Client: What surface of the target does the binder cover? The target is a BLUF domain-containing protein from Jiella, and the binder is a nanobody, numbered sequentially along its chain.

Target: MRHISYTSMANELTQDEFSGILAHARQANEERQICGAIAFDGRMITQILQGPATEVDELYLRIQSDRRHTGVVLQSRADIDASQFEGFGLTRMTPSDLFMIAMTIEERYGAGDSSAVPLFGRVS

Starting nanobody: QVQLVESGGGLVQPGGSLRLSCVDSRSNVIPLSRNWYRQAPGKERELVAALDLLNRATYADSVKGRFTISRDNAKNTVYLQMRDLKPEDTAVYYCNLRLGSYEDNDPWGQGTQVTVSS

Folding the sequences together gives this model.
Amino acid sequence: MRHISYTSMANELTQDEFSGILAHARQANEERQICGAIAFDGRMITQILQGPATEVDELYLRIQSDRRHTGVVLQSRADIDASQFEGFGLTRMTPSDLFMIAMTIEERYGAGDSSAVPLFGRVS
Amino acid sequence: QVQLVESGGGLVQPGGSLRLSCVDSRSNVIPLSRNWYRQAPGKERELVAALDLLNRATYADSVKGRFTISRDNAKNTVYLQMRDLKPEDTAVYYCNLRLGSYEDNDPWGQGTQVTVSS
């Protein structure tokens, strides 16, 4: 399956517009067997998409042409054996933190098994 | 209103096994980690096991090799498989989600009692 991540800028995106994107993305991604996560801090987006290579690549082309954000940069792309996500949804981590997770996925799972980069496990 | 529900606790003899489950019936937000804590009477709550977003497990030293944290991707469920239980494992076990990088309002379950007694 394909793993990608990208970053973009969405300074003018309203909360209502973002909520609509999220709701549509959840439904469309489920139909295409695409899993992942999206983080948005009101300015920057990071998104991870994982699924069938054709579906993920086609979705990325539509994301690049979406006028609701700018400066779309592909940050990671790899073939992986299995998804790290149960579905598609919002995460409350920062876009920068989700970006680091995407890089870790590419490094660890895109070329083979396990790398020791602990991201979580702390107690609050 | 209830987002996390623990189950699988009970009374067990030393050397026995239990499997705890924690179900998140609301899957609107992807958590950074899924955690099990425990609290014995008169003691502070302690982390027992954690499973991060990338399914990497961390364990308290006192349970390493005896407890296994895992999850079912399809059911929004995290498990704590406890083997070779000891009287010192007696506690209320809580599941918890860490939702964000800076979030302090992480949800907790109500707890499930585990009692290890002969």

Consultant: It covers a strand, its neighbouring loops and a helix, where greasy side chains mix with charged ones. The binder's CDR1 lies along target G89 to M93, CDR2 meets F85 and the helix around I105, and CDR3 reaches R92 and D97. All the structures and binding outcomes here are computed predictions, not measurements.

Client: Round one is the binder swap R56Y. How would you characterise it?

Consultant: Predicted binding improves. In CDR2, R56 lies against the target's R108, putting two positive charges together. Tyrosine removes that likely repulsion and rests on target P118, a good partner for an aromatic ring. Binder D52 also gains a hydrogen bond to the backbone of target L119, while binder I30 trades its hydrogen bond to target T91 for packing. Y56 is carried forward.

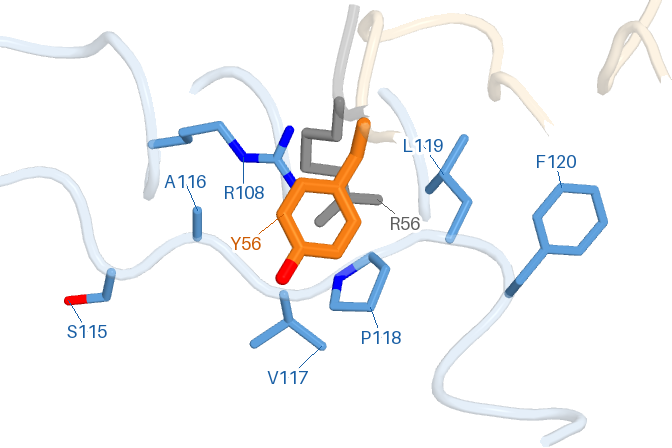
R56Y near target R108 and P118, with the old side chain gray, the new one orange and target residues blue. The close-ups each come from a single predicted structure, whose polar contacts are dashed; a bond that most other predictions lack is treated as absent in the text.

Client: Are L53R, L54Q, G100E and E103Q favourable together?

Consultant: No, predicted binding is far worse, and the binder cannot be placed reliably. In the best design so far, L53 touches target F85 and I101, and L54 touches a patch including I105 and L119. Polar replacements plausibly suit those greasy surfaces poorly. But E103Q also removes the charge pairing with target R92, and G100E enlarges a CDR3 glycine, so no single swap takes the blame.

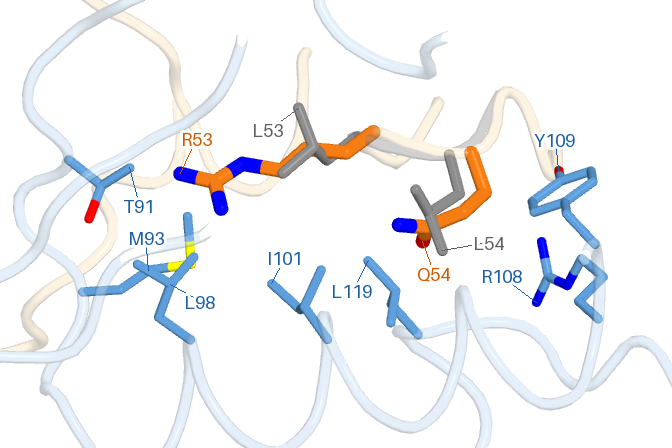
L54Q and L53R laid onto the earlier design's pose, near target I101, R108 and L119.

Client: Are L53F, R98P and G100L bad news for binding?

Consultant: Yes, the prediction is far worse, with no dependable binding arrangement. Phenylalanine keeps position 53 greasy but may crowd target F85 and I101. In CDR3, R98 and G100 only graze the target, yet adding a proline and losing a glycine could reshape the loop. These possibilities remain entangled.

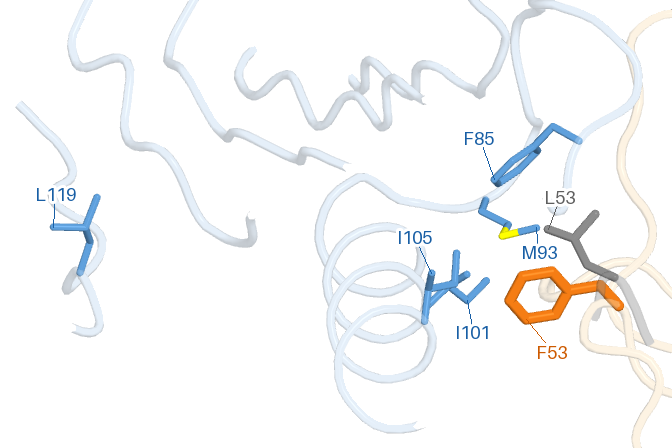
L53F beside target F85, M93 and I101.

Client: What about Y56R, E103D and D106N?

Consultant: Predicted binding is about unchanged, so the best design so far stays. R56 returns beside target R108, the contacts with target P118 and L119 go, and binder I30 regains its hydrogen bond to T91. The shorter D103 loses the salt bridge to target R92, and position 106 has no lasting contact either way. The contacts don't explain why these losses cost so little.

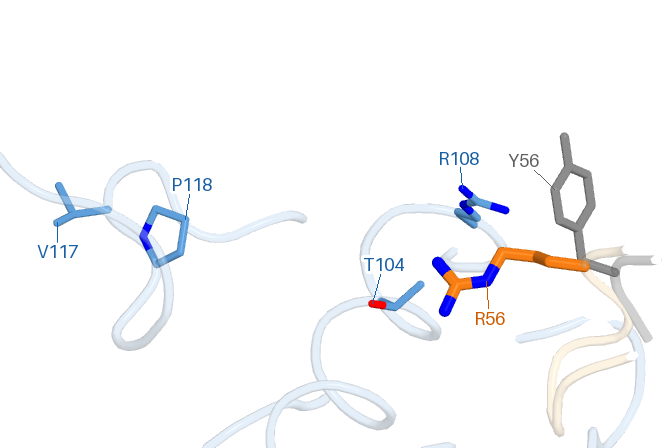
Y56R near target R108 and P118.

Client: Is the combination of N35V, A50N and D52W favourable?

Consultant: No, it is predicted to be far worse, and no trustworthy pose emerges. Binder D52 hydrogen-bonds to the backbone of target L119 and nestles against L119 and F120. Tryptophan is much larger and cannot accept that bond. N35 and A50 make no steady target contact, though changing them could disturb the nanobody itself.

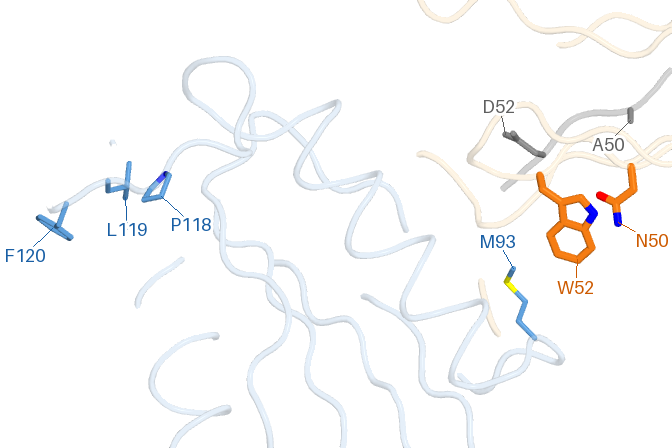
D52W and A50N with target P118, L119 and F120.

Client: Do L32D, L54I, S101F and Y102D hurt?

Consultant: Yes, modelled binding is far worse, and the placement becomes uncertain. Aspartates replace binder L32, which lies against target M93, and Y102, which lies against T94. S101F removes the hydroxyl bonded to target D97, and L54I changes the branching of a well-surrounded side chain. Any of these could contribute.

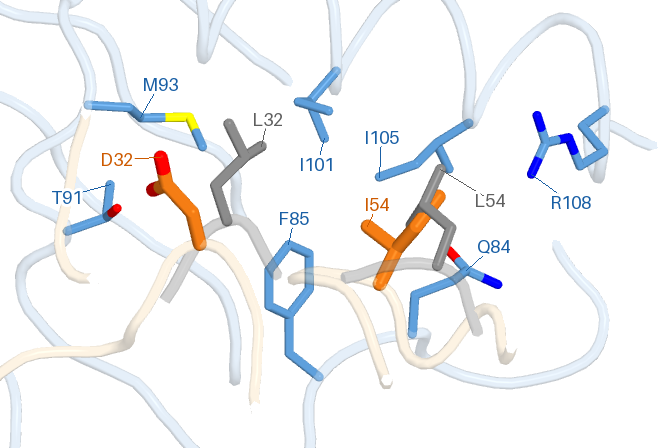
L54I and L32D near target M93, I101 and I105.

Client: How would you describe N28M, V29Y, A50R and N55D?

Consultant: Predicted binding improves, and all four are carried forward. In CDR1, V29 touches target T91 and R92, whereas the larger Y29 spans L90 and R92. Binder I30 also picks up target F85. Position 28 only brushes the target before and after, and positions 50 and 55 make no steady contact. Y29 is the likeliest contributor, but this round doesn't isolate it.

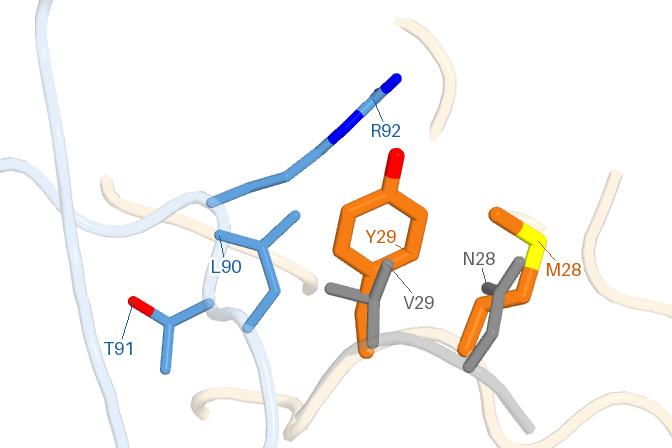
V29Y and N28M beside target L90, T91 and R92.

Client: Would M28N, Y29V and Y56R be favourable?

Consultant: No, the prediction is far worse, without a reliable pose. This removes both Y29, lying on target L90 and R92, and Y56, which now covers target A116, V117 and P118. Losing two aromatic contacts at once may be too much, though M28N comes with them and R56 is tolerated in round four.

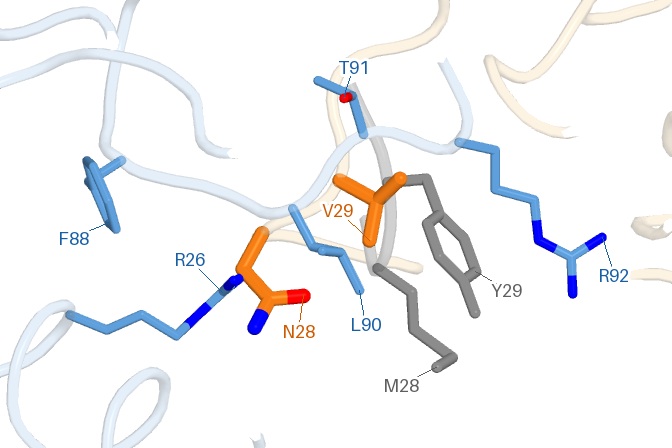
Y29V and M28N laid onto the earlier design's pose, near target R26, L90 and R92.

Client: Is Y29V alone bad news?

Consultant: Yes, predicted binding suffers. Valine still touches target R92 but no longer reaches L90. This isolates position 29 and suggests that the ring earns its place by covering both the leucine and the arginine. Y29 stays.

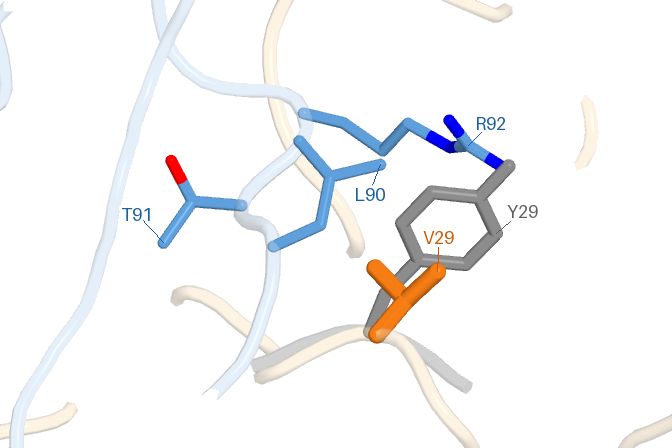
Y29V beside target L90, T91 and R92.

Client: What is the outcome of R50K?

Consultant: Predicted binding is essentially unchanged. Both CDR2 side chains are long and positive, and neither holds a steady target contact here. The best design so far keeps R50.

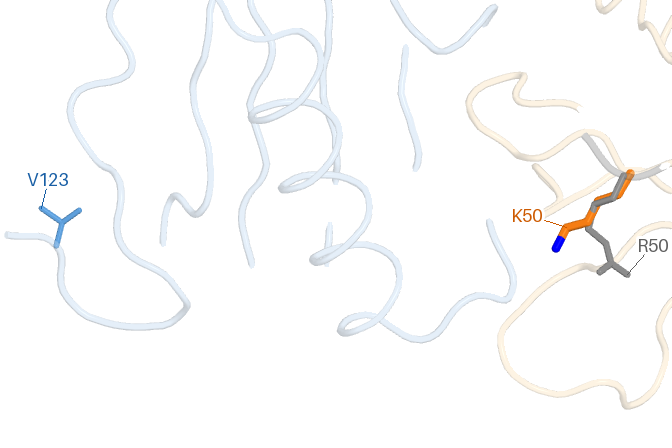
R50K with target V123.

Client: Is D104P a favourable swap?

Consultant: Yes, binding is predicted to improve, and P104 is kept. Neither side chain at this CDR3 position steadily touches the target, although binder Y29 gains contact with target T91. Proline may stiffen the loop in a useful shape, but the contacts offer no direct explanation.

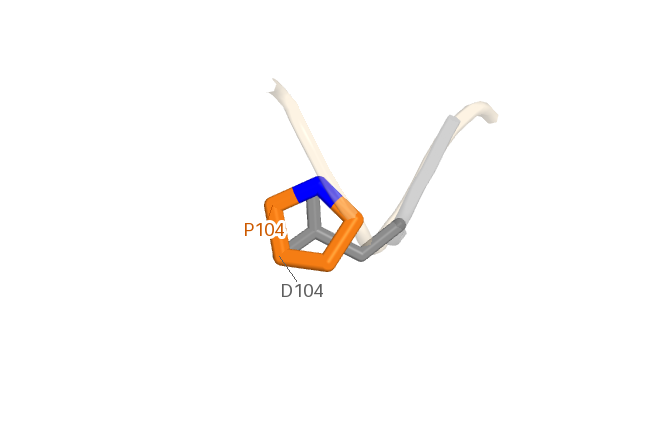
D104P, with no target residue close enough to be drawn.

Client: Do R50A, S101R and D106N set binding back?

Consultant: No, predicted binding rises by a large margin, and all three are kept. Binder S101 hydrogen-bonds to target D97, whereas R101 forms a salt bridge with it and also lies against target F120. Arginine suits an acid beside an aromatic ring, offering both charge and a long, flat surface. R50, by now touching target V123, gives way to an alanine that scarcely reaches it, and position 106 still has no steady contact. R101 is the probable driver, though it isn't tested alone.

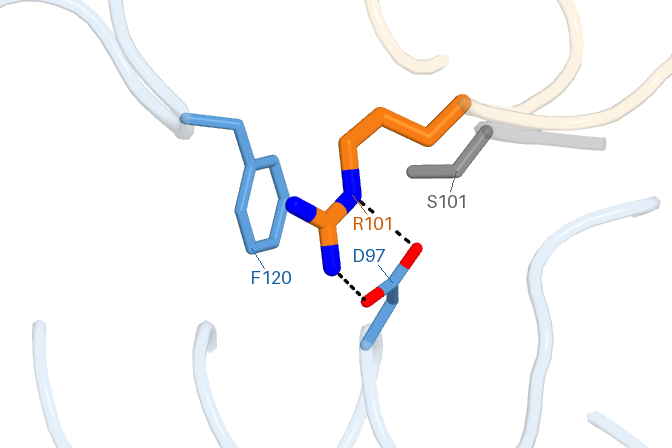
S101R with target D97 and F120.

Client: How would you characterise L53I?

Consultant: Predicted binding is about the same, so L53 stays. Isoleucine meets the same target F85 and I101, suggesting that either similarly sized greasy side chain fits. Binder I30 loses its contact with F85, and binder D52 its hydrogen bond to target L119, at little apparent cost.

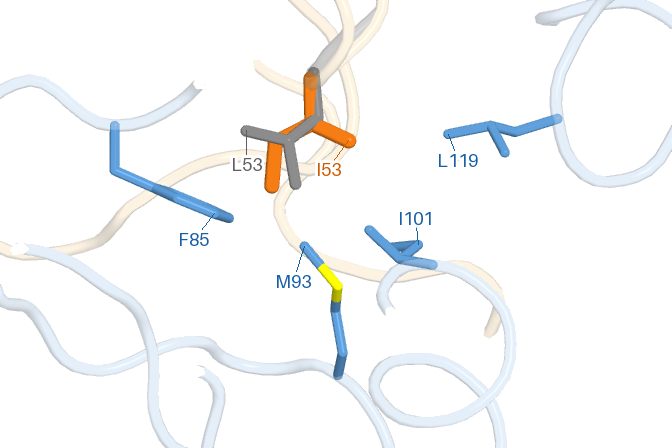
L53I beside target F85 and I101.

Client: Is P31D favourable?

Consultant: No, it is predicted to be far worse, and the binder has no convincing placement. P31 makes only slight contact with target M93, but it sits in CDR1 between I30 and L32, which both grip the target. Proline may hold them in position, or a charge may be unwelcome near the methionine.

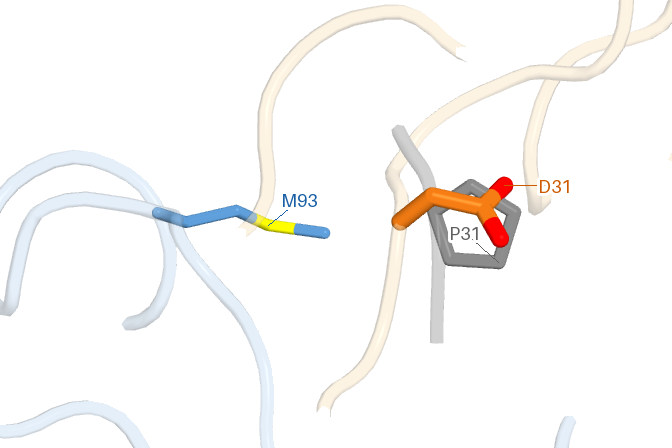
P31D laid onto the earlier design's pose, beside target M93.

Client: Is E103D on its own bad news?

Consultant: No, it is neutral in the prediction, and E103 stays. Here aspartate keeps the salt bridge to target R92 and also rests against it. It lacks that bridge in round four, so its reach seems to depend on the surrounding design.

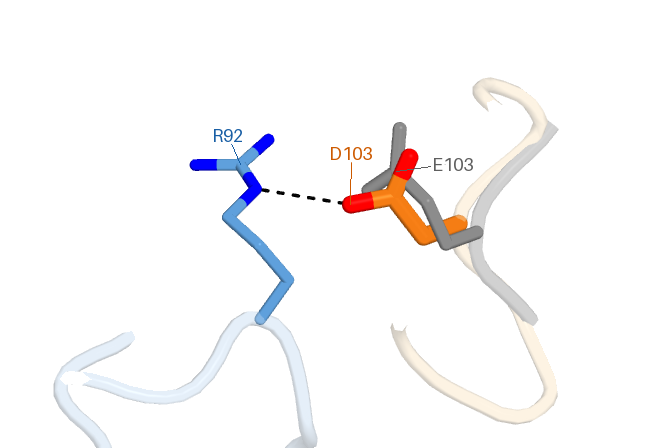
E103D beside target R92.

Client: Which design is best overall?

Consultant: The one from round twelve, carrying N28M, V29Y, N55D, R56Y, S101R, D104P and D106N. It is predicted to bind far better than the start, with a confidently modelled interface.

Final nanobody: QVQLVESGGGLVQPGGSLRLSCVDSRSMYIPLSRNWYRQAPGKERELVAALDLLDYATYADSVKGRFTISRDNAKNTVYLQMRDLKPEDTAVYYCNLRLGRYEPNNPWGQGTQVTVSS

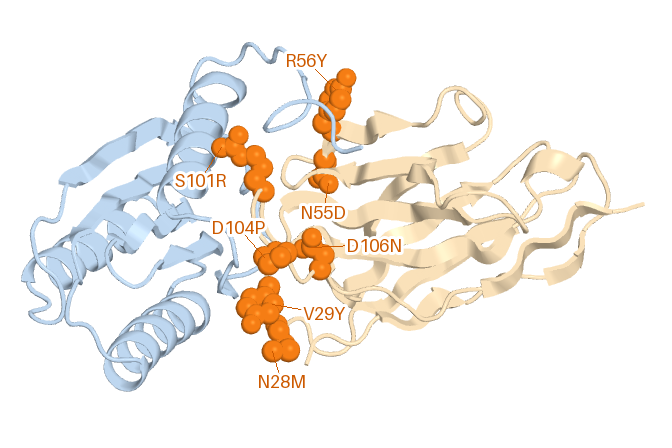
The final complex, with the target pale blue, the binder pale orange and side chains that differ from the start as orange spheres.

Client: So what does this target want from a binder?

Consultant: The predictions favor broad greasy contact with a few matched charges. In CDR1, they favor tyrosine at 29 across target L90 and R92, and proline at 31. Beside these, binder I30 pairs its backbone with target L90, and binder L32 meets M93 and F120.

In CDR2, they favor leucine or isoleucine at 53 against target F85 and I101, and tyrosine at 56 over target A116 to P118, though the benefit of that ring depends on context. The best design also keeps L54 against the target's helix and the small D52 at target L119. In CDR3, it has arginine at 101 for target D97 and F120, an acid of either length at 103 for target R92, and a helpful proline at 104.

Avoid shrinking Y29 to valine or replacing P31 with aspartate, since each is predicted to harm binding on its own. Be wary of polar side chains at 32, 53 and 54, bulky ones at 52 and 53, replacing G100, and positive charge beside target R108, although those warnings rest on combined swaps or inference.